# Side-chain choices in a minibinder against an oomycete protein-disulfide reductase

The target is a protein-disulfide reductase from Oomycota, possibly a single domain of the full protein.

Target sequence: MTLLEKLLGSTLVSRRGQVPTDQALENKSVVGLYFTASTCHPCQAFTPILATVYRNMSLAAYKSLAMKDQMDVVLVSMDRDEFAFRDYLLQTPFLAVPFQRRQVAQDLWKRYDVKKIPTLIFVNEHGDEIERDGRRFIENHYMDVPTIWQHLDMRQQREEMP

The binder has 66 residues and meets the target with two helices.

Starting design: MSPRENFEKFIKNFIKVVKEQLDFLEELLEAGKSLQEIQDFIDFAKDYDRDTIADAYRLLDYAKNQ

Computed backbone of the complex, before any changes:
């Protein structure tokens, strides 16, 4: 179990149900931590864009069968209503910290010094920040999946060099 | 970028992706891939497009309510 998996807790959820964190993140070299809420007005414009990047990366991986470099996204929701959380999660292809794991969400918020939503931070399997301003980066490049992946892959390699 | 411009950019991207999906499907047929492999891609594309259309409506609604 990687350090990132320990930070996220033992279980994640998606629109398809609960999944063990180590199974969900198997073969994921980059994870986007997406700090958001269903009632967040700017998130309503950004979440579809992020979902498009996710789906485009899945299409690229499907065509090339390159599973090792896949990205995934974990929602860290600030929703205070479980029905709102579930409805939001159903609208996305993403993983999420379970609604009941409030301390995990709070600890992630503190660890990454999150100030506002939407905030997207790309991390490696050790929880190190690859790209802290993921929202702006995605908004500027979201139609250009090869450039997005090259950027994240290059920054991951730098973070692993002593 | 205005909400309208963002929605139009999203739709242009979706059109490009649908063309890419159709090209890949043709590629599978020309390569003589199994019916199961072809079905697997059709199922993937179906789920992709359904989710993208739902997101398109969300962005459209966002743009109309500004």
């Amino acid at each position: 179990m990687t350090l990132l998996e320990k930070l996220l807790g033992s279980t994640l959820v998606s629109r398809r149900g609960q999944v063990p964190t180590d199974q969900a993140l198997e073969n994921k070299s980059v994870v986007g931590l997406y700090f958001t809420a269903s009632t967040c007005h700017p998130c309503q414009a950004f979440t579809p864009i992020l979902a498009t990047v996710y789906r485009n990366m899945s299409l690229a991986a499907y065509k090339s069968l390159a599973m090792k470099d896949q990205m995934d996204v974990v929602l860290v929701s600030m929703d205070r209503d479980e029905f709102a959380f579930r409805d939001y999660l159903l609208q996305t292809p993403f993983l999420a910290v379970p609604f009941q794991r409030r301390q995990v969400a709070q600890d992630l918020w503190k660890r990454y010094d999150v100030k506002k939503i939407p905030t997207l931070i790309f991390v490696n399997e050790h929880g190190d920040e690859i790209e802290r301003d993921g929202r702006r980066f995605i908004e500027n490049h979201y139609m250009d999946v090869p450039t997005i992946w090259q950027h994240l892959d290059m920054r991951q390699q730098r973070e692993e060099m002593p | 970028m205005s909400p309208r411009e963002n929605f139009e950019k999203f739709i242009k991207n979706f059109i490009k992706v649908v063309k890419e999906q159709l090209d890949f499907l043709e590629e599978l047929l020309e390569a003589g891939k199994s019916l199961q492999e072809i079905q697997d891609f059709i199922d993937f594309a179906k789920d992709y497009d359904r989710d993208t259309i739902a997101d398109a409506y969300r962005l459209l609604d966002y743009a109309k309510n500004q």

The site is mostly helical, running from target His41 to Lys63 and including Gln91, with Arg15, Tyr142 and Met143 on loops. All structures and binding effects here are computed, not measured. Each design is compared with the baseline, the best design so far.

## Design 1: Tyr62 to Thr

Against the baseline, Tyr62 to Thr likely loses on predicted binding. Near the end of helix 2, the binder's tyrosine rests against target His41, Gln44 and Ala45. Threonine, probably too short to reach them, makes no lasting contact, and binder Gln66 loses its hydrogen bond to target His41.

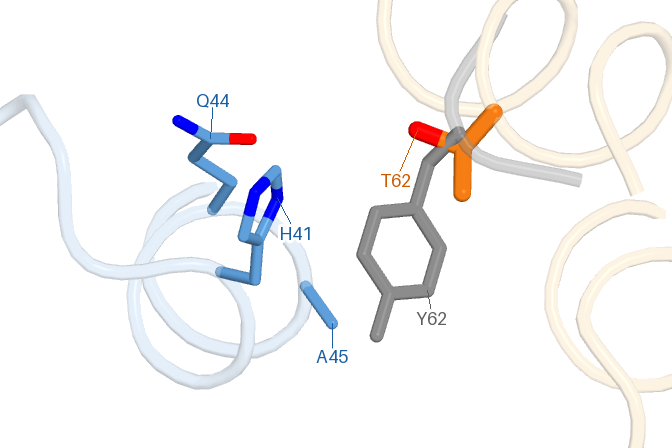
Binder Tyr62 (gray) to Thr (orange), with target His41, Gln44 and Ala45 (blue). In every panel, a dashed line is a polar contact in that particular model; only those that persist from model to model count as bonds in the text.

## Design 2: Phe44 to Met

Phe44 to Met is predicted to make a poorer binder. From helix 2, phenylalanine covers target Ser58, Leu59 and Tyr62, whereas methionine misses Ser58. Binder Phe41 also leaves target Leu59, and binder Glu20 loses its salt bridge to target Lys63. A rigid ring may support the surrounding interface better than a flexible chain.

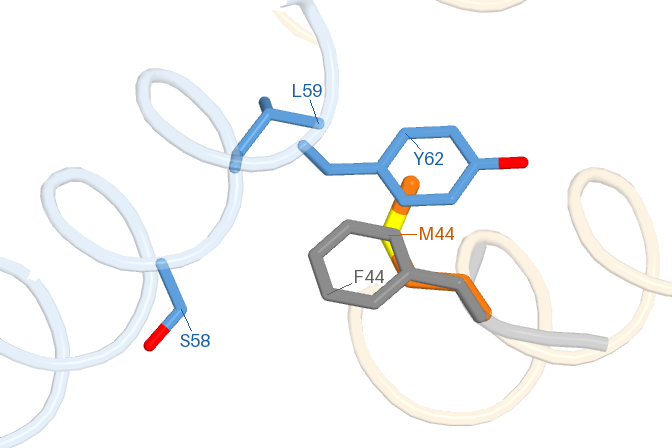
Phe44 to Met, with target Ser58, Leu59 and Tyr62.

## Design 3: Phe41 to Ile, Asp51 to Gln, Arg58 to Ser

These helix 2 mutations seem to hurt modelled binding badly. In the baseline, Phe41 lies against target Leu59 and Tyr62, Asp51 forms a salt bridge with target Arg15, and Arg58 touches target Gln91. The mutant cannot be placed reliably on the target, so its contacts are unknown, and no single mutation can be blamed.

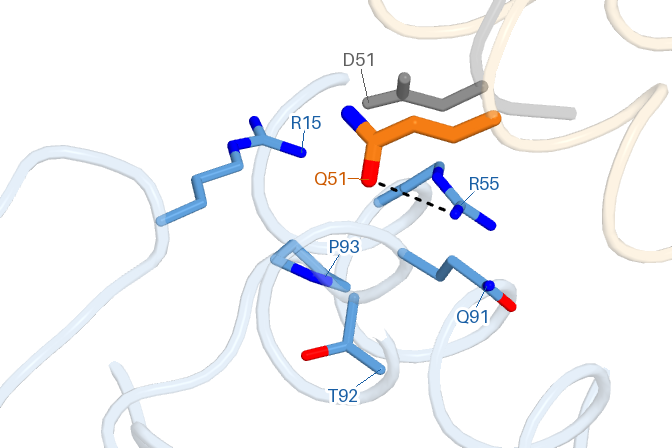
Asp51 to Gln, with target Arg15, Arg55 and Gln91.

## Design 4: Phe44 to His

If the binder acquires Phe44 to His, the complex is expected to be less stable. Histidine keeps target Ser58 and Leu59 but loses target Tyr62, and binder Glu20 and Phe41 give up the same contacts as with methionine. This patch appears to prefer a larger, nonpolar ring.

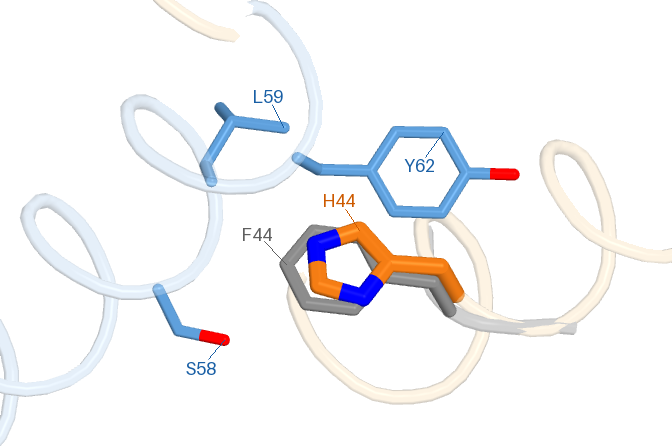
Phe44 to His, with target Ser58, Leu59 and Tyr62.

## Design 5: Asn6 to Tyr, Asn13 to Asp, Glu20 to Asn

With these helix 1 mutations, the binder is predicted to hold the target much less tightly. Tyr6 gains packing against target Ala45 and Ile49 and a hydrogen bond to Glu139. Asp13 keeps target Met143 and hydrogen-bonds to Tyr142. However, Asn20 loses the salt bridge to target Lys63, and binder Lys9 leaves target Met143. Placing a charge beside nonpolar side chains may be costly, but the contacts do not settle the cause.

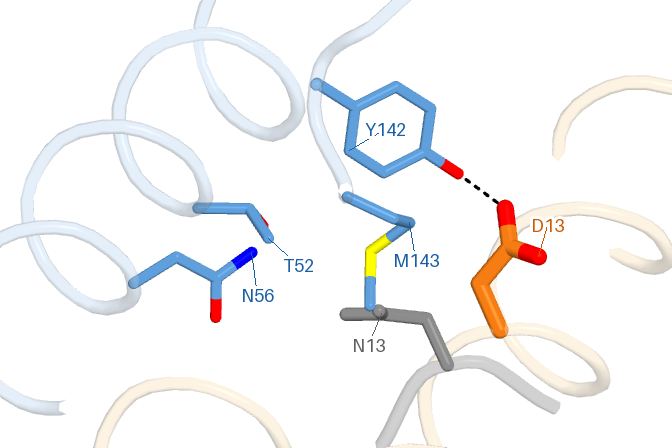
Asn13 to Asp, with target Thr52, Asn56, Tyr142 and Met143.

## Design 6: Thr52 to Lys

The binder carrying Thr52 to Lys falls far below the baseline in computed binding. The binder's threonine, on helix 2, hydrogen-bonds to target Arg55. The mutant gives no dependable complex, plausibly because a long, positive side chain would crowd and repel that arginine.

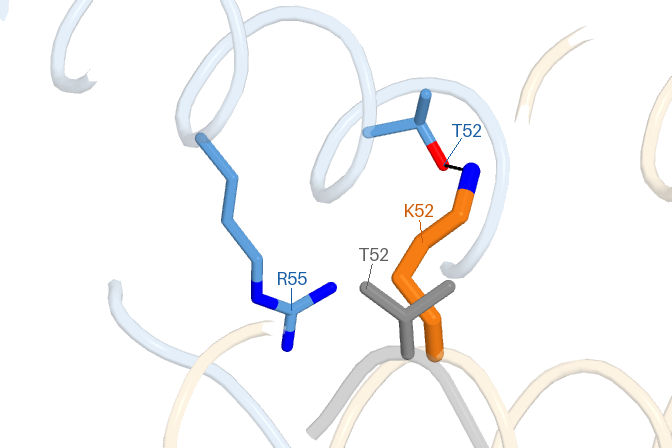
Binder Thr52 to Lys, with the target's own Thr52 and Arg55.

## Design 7: Tyr62 to Ala

Against the baseline, Tyr62 to Ala likely loses heavily on predicted binding. Alanine retains none of the ring's packing against target His41, Gln44 and Ala45. As with threonine, the result suggests that this position needs bulk and reach.

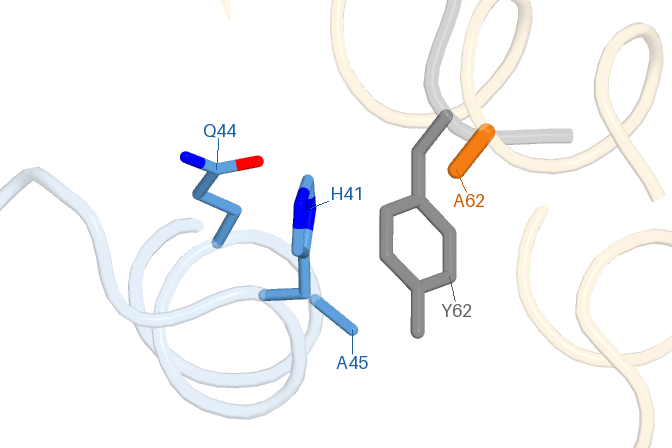
Binder Tyr62 to Ala, with target His41, Gln44 and Ala45.

## Design 8: Lys9 to Asn

Lys9 to Asn is predicted to make a better binder. On helix 1, lysine touches target Tyr142 and Met143, while asparagine keeps only Met143. The salt bridge from binder Glu20 to target Lys63 also disappears, so the contacts do not explain the gain. Asn9 joins the baseline.

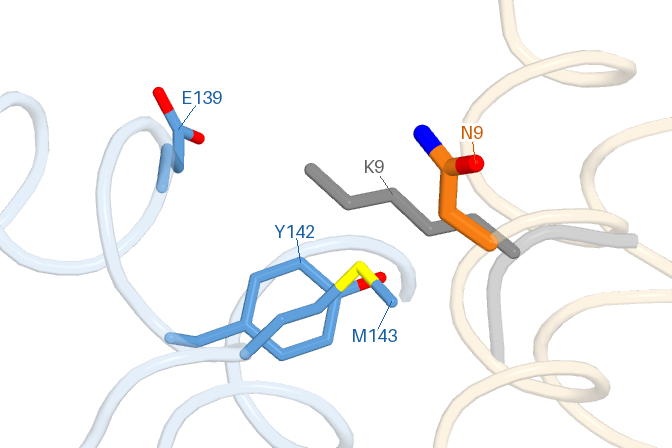
Lys9 to Asn, with target Glu139, Tyr142 and Met143.

## Design 9: Glu20 to Arg

The Glu20 to Arg change seems to hurt modelled binding severely. Glutamate only grazes target Leu59 in this baseline, yet with arginine the binder has no reliable placement. Reversing the charge near target Lys63 may be unfavorable even without a steady salt bridge to break.

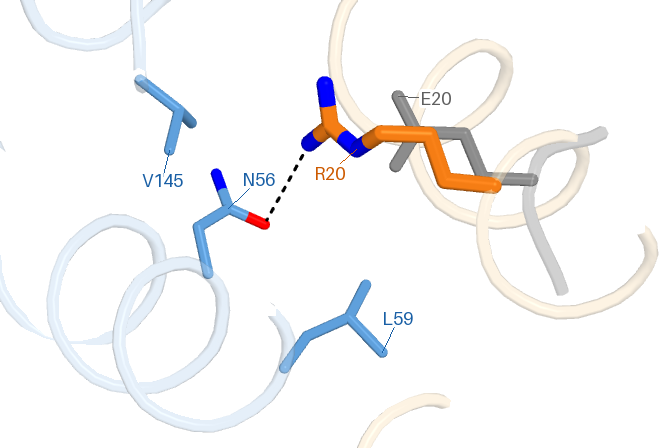
Glu20 to Arg, with target Asn56, Leu59 and Val145.

## Design 10: Tyr48 to Met

If the binder acquires Tyr48 to Met, the complex is expected to be more stable. In the middle of helix 2, tyrosine sits against target Arg55 and Asn56. Methionine keeps both and adds target Leu59, which binder Gln21 now touches too. A slender, flexible side chain probably fits this space better than a ring. Met48 is carried forward with Asn9.

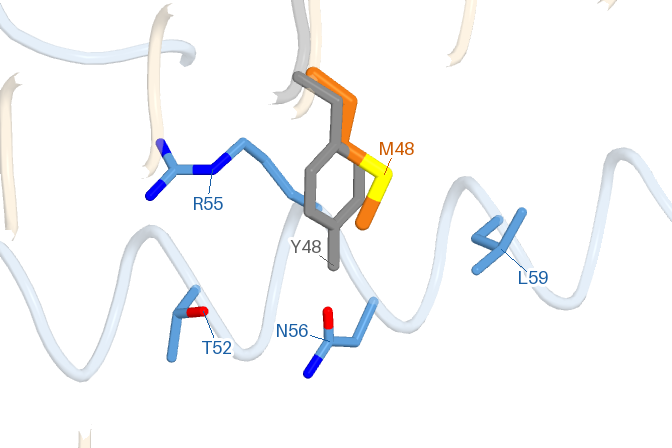
Tyr48 to Met, with target Thr52, Arg55, Asn56 and Leu59.

## Design 11: Glu20 to Trp, Glu37 to Met, Asp51 to Gln

These mutations are predicted to leave binding much weaker. Trp20 lies against target Leu59 and Lys63, which glutamate only brushes. On helix 2, Met37 loses a marginal contact with target Tyr62, and Gln51 turns the salt bridge with target Arg15 into a hydrogen bond. Removing three negative charges may suit this site's arginines and lysine poorly, though the individual effects cannot be separated.

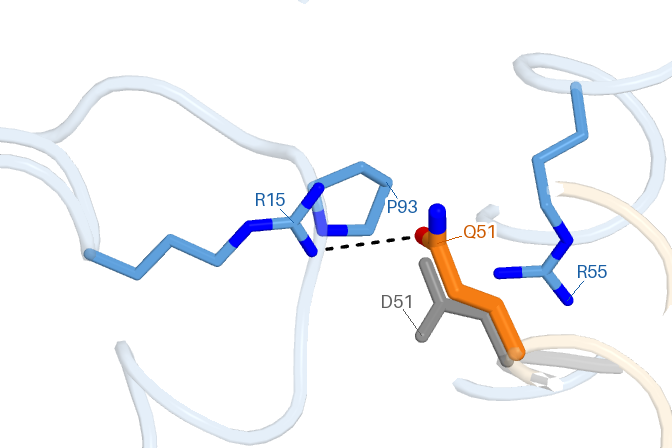
Asp51 to Gln, with target Arg15, Arg55 and Pro93.

## Design 12: Phe10 to Tyr, Phe24 to His, Phe41 to Met

The binder carrying these mutations underperforms the baseline in computed binding. On helix 1, Tyr10 keeps target Thr52 and gains a hydrogen bond to Arg55, but loses Pro48 and a backbone hydrogen bond to Tyr142. Further along, His24 keeps target Lys63 but loses target Tyr62, and on helix 2, Met41 loses target Leu59. Each position gives up nonpolar packing, which may together explain the result.

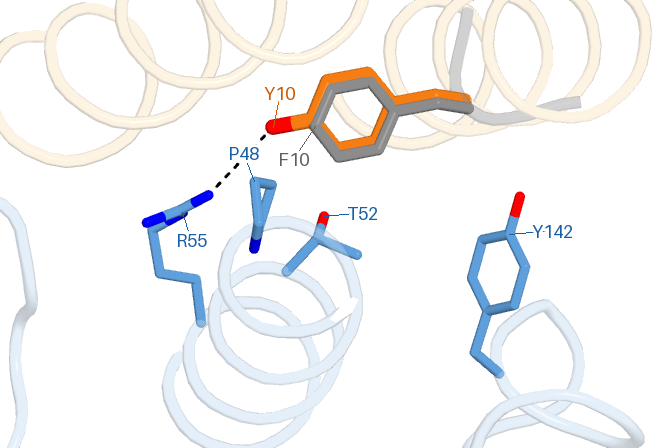
Phe10 to Tyr, with target Pro48, Thr52, Arg55 and Tyr142.

## Design 13: Met48 to Trp

Against the baseline, Met48 to Trp likely loses by a wide margin on predicted binding. Tryptophan stays against target Arg55 and hydrogen-bonds to its backbone, but gives up Asn56 and Leu59. Binder Gln21 leaves that leucine as well. Like tyrosine, this bulky ring seems unable to settle where methionine does.

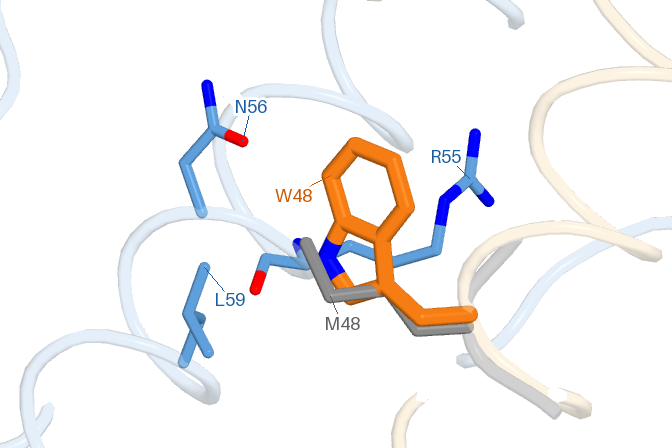
Met48 to Trp, with target Arg55, Asn56 and Leu59.

## Design 14: Glu37 to Asp, Asp51 to Arg, Tyr62 to Ile

Together, these mutations seem to hurt modelled binding. Asp37 remains at the fringe of the interface. Arg51 puts a positive charge beside target Arg15 in place of a salt bridge, and Ile62 keeps target Gln44 and Ala45 but misses His41. Binder Met48 also leaves target Asn56, and binder Thr52 loses its hydrogen bond to target Arg55. Repulsion and reduced packing may both contribute.

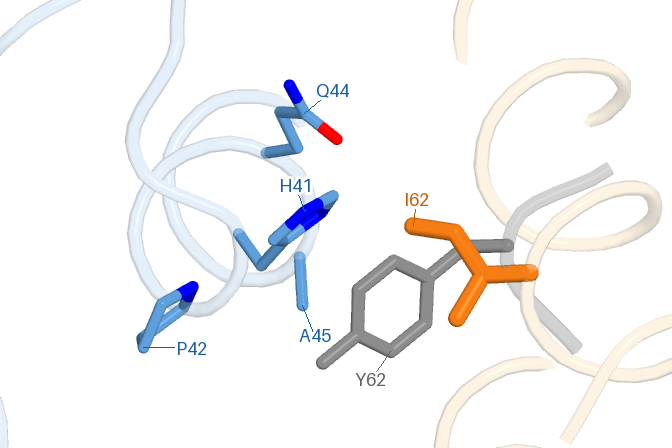
Binder Tyr62 to Ile, with target His41, Pro42, Gln44 and Ala45.

## Design 15: Asn9 to Phe, Phe44 to Met, Asp55 to Phe

With these mutations, the complex is expected to be far less stable. In the baseline, Asn9 only skims target Tyr142 and Met143, Phe44 covers the patch around target Leu59, and Asp55, on helix 2, forms a salt bridge with target Arg55. The mutant's structure is too uncertain to read. Met44 is unfavorable alone and Phe55 cannot form a salt bridge, but each mutation's share is unknown.

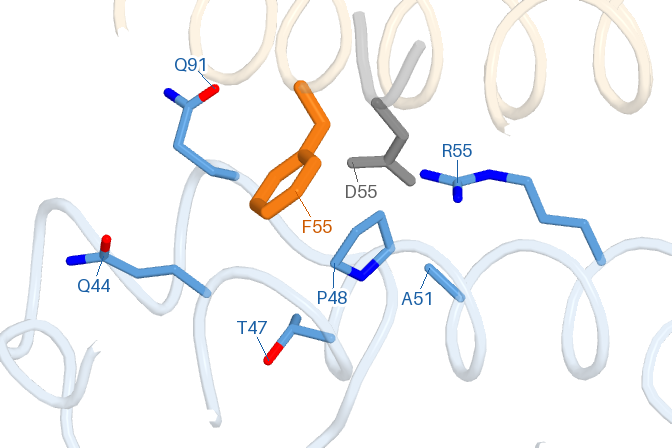
Asp55 to Phe, with target Pro48, Ala51, Arg55 and Gln91.

## Design 16: Asn6 to Ile, Asn13 to Val, Val17 to Thr

With these helix 1 mutations, the binder is predicted to hold the target more tightly. Ile6 packs against target Ile49, which asparagine hardly reaches. Val13 gives up a hydrogen bond to target Asn56 but covers Tyr142 as well as Met143, while Thr17 supplies a hydrogen bond to Asn56 that valine's side chain cannot. Binder Asn9 now rests on target Tyr142 and Met143, and binder Lys12 on that methionine.

The set appears to match nonpolar groups with nonpolar surface while keeping a partner for target Asn56. No mutation is tested alone, and all three join the baseline.

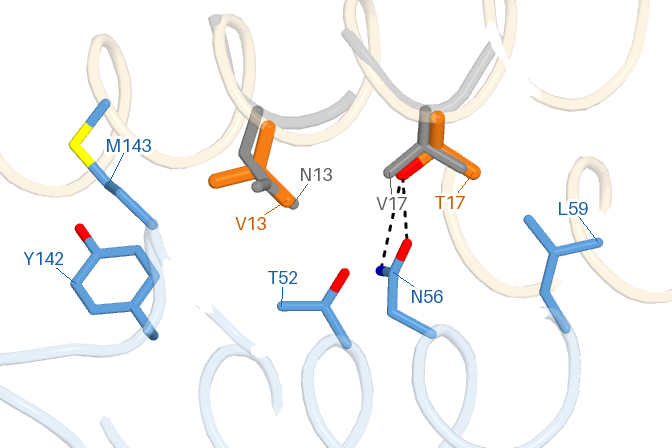
Asn13 to Val and Val17 to Thr, with target Asn56, Leu59, Tyr142 and Met143.

## Design 17: Asp55 to Ile

The binder carrying Asp55 to Ile greatly underperforms the baseline in computed binding. Isoleucine still touches target Pro48 but cannot pair with Arg55, which forms a salt bridge with binder Asp51 instead. Binder Ile6, Lys12 and Leu59 lose target Ile49, Met143 and Ala45, respectively. These scattered losses suggest that Asp55 helps seat both helices.

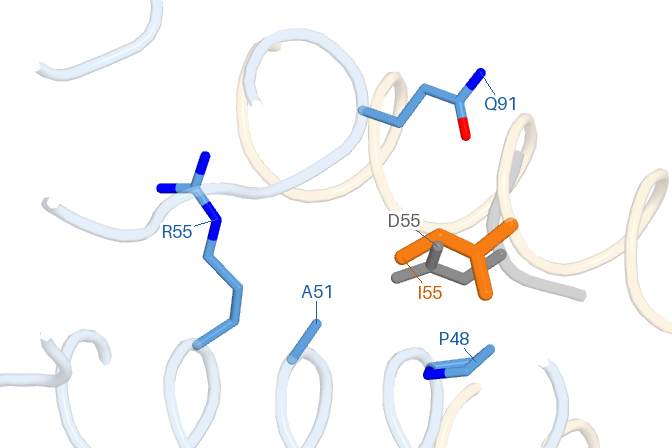
Asp55 to Ile, with target Pro48, Ala51, Arg55 and Gln91.

## The final design

Design 16 is the best of the series and is predicted to bind far better than the start. It carries Asn6 to Ile, Lys9 to Asn, Asn13 to Val, Val17 to Thr and Tyr48 to Met.

Final sequence: MSPREIFENFIKVFIKTVKEQLDFLEELLEAGKSLQEIQDFIDFAKDMDRDTIADAYRLLDYAKNQ

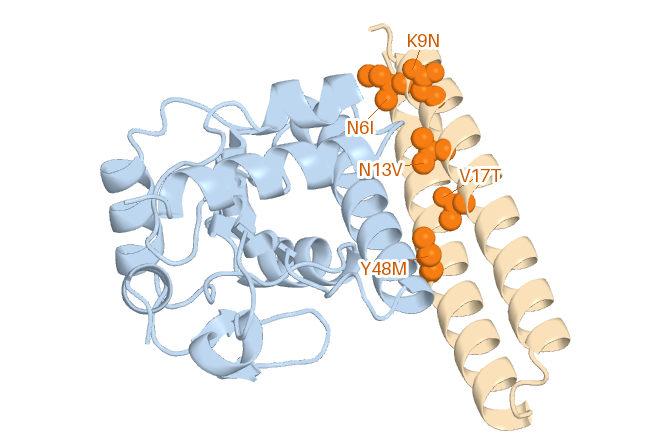
The final complex, with the target pale blue, the binder pale orange and side chains that differ from the start as orange spheres.

## What this target wants from a binder

Opposite target Arg15 and Arg55, the predictions favor acidic or small polar side chains: binder Asp51, Thr52 and Asp55. They also favor keeping binder Glu20, although its salt bridge does not persist.

Around target Leu59 and Tyr62, they favor nonpolar side chains of particular shapes, with phenylalanine at binder position 44 and flexible methionine at 48. Binder Phe24 and Phe41 complete this patch, though they are changed only in combinations. At the far end of helix 2, binder Tyr62 has the reach to cover target His41, Gln44 and Ala45.

On helix 1, the predictions favor Asn9 and the combination of Ile6, Val13 and Thr17 around the retained Phe10. These supply packing against target Ile49, Tyr142 and Met143 and a hydrogen bond to Asn56.

The predictions argue against positive charge at binder positions 20 and 52, and probably 51, as well as a small residue at 62, a bulky ring at 48 or a nonpolar residue at 55. An added hydrogen bond is no assurance of better predicted binding when packing or a charge pair is lost along with it.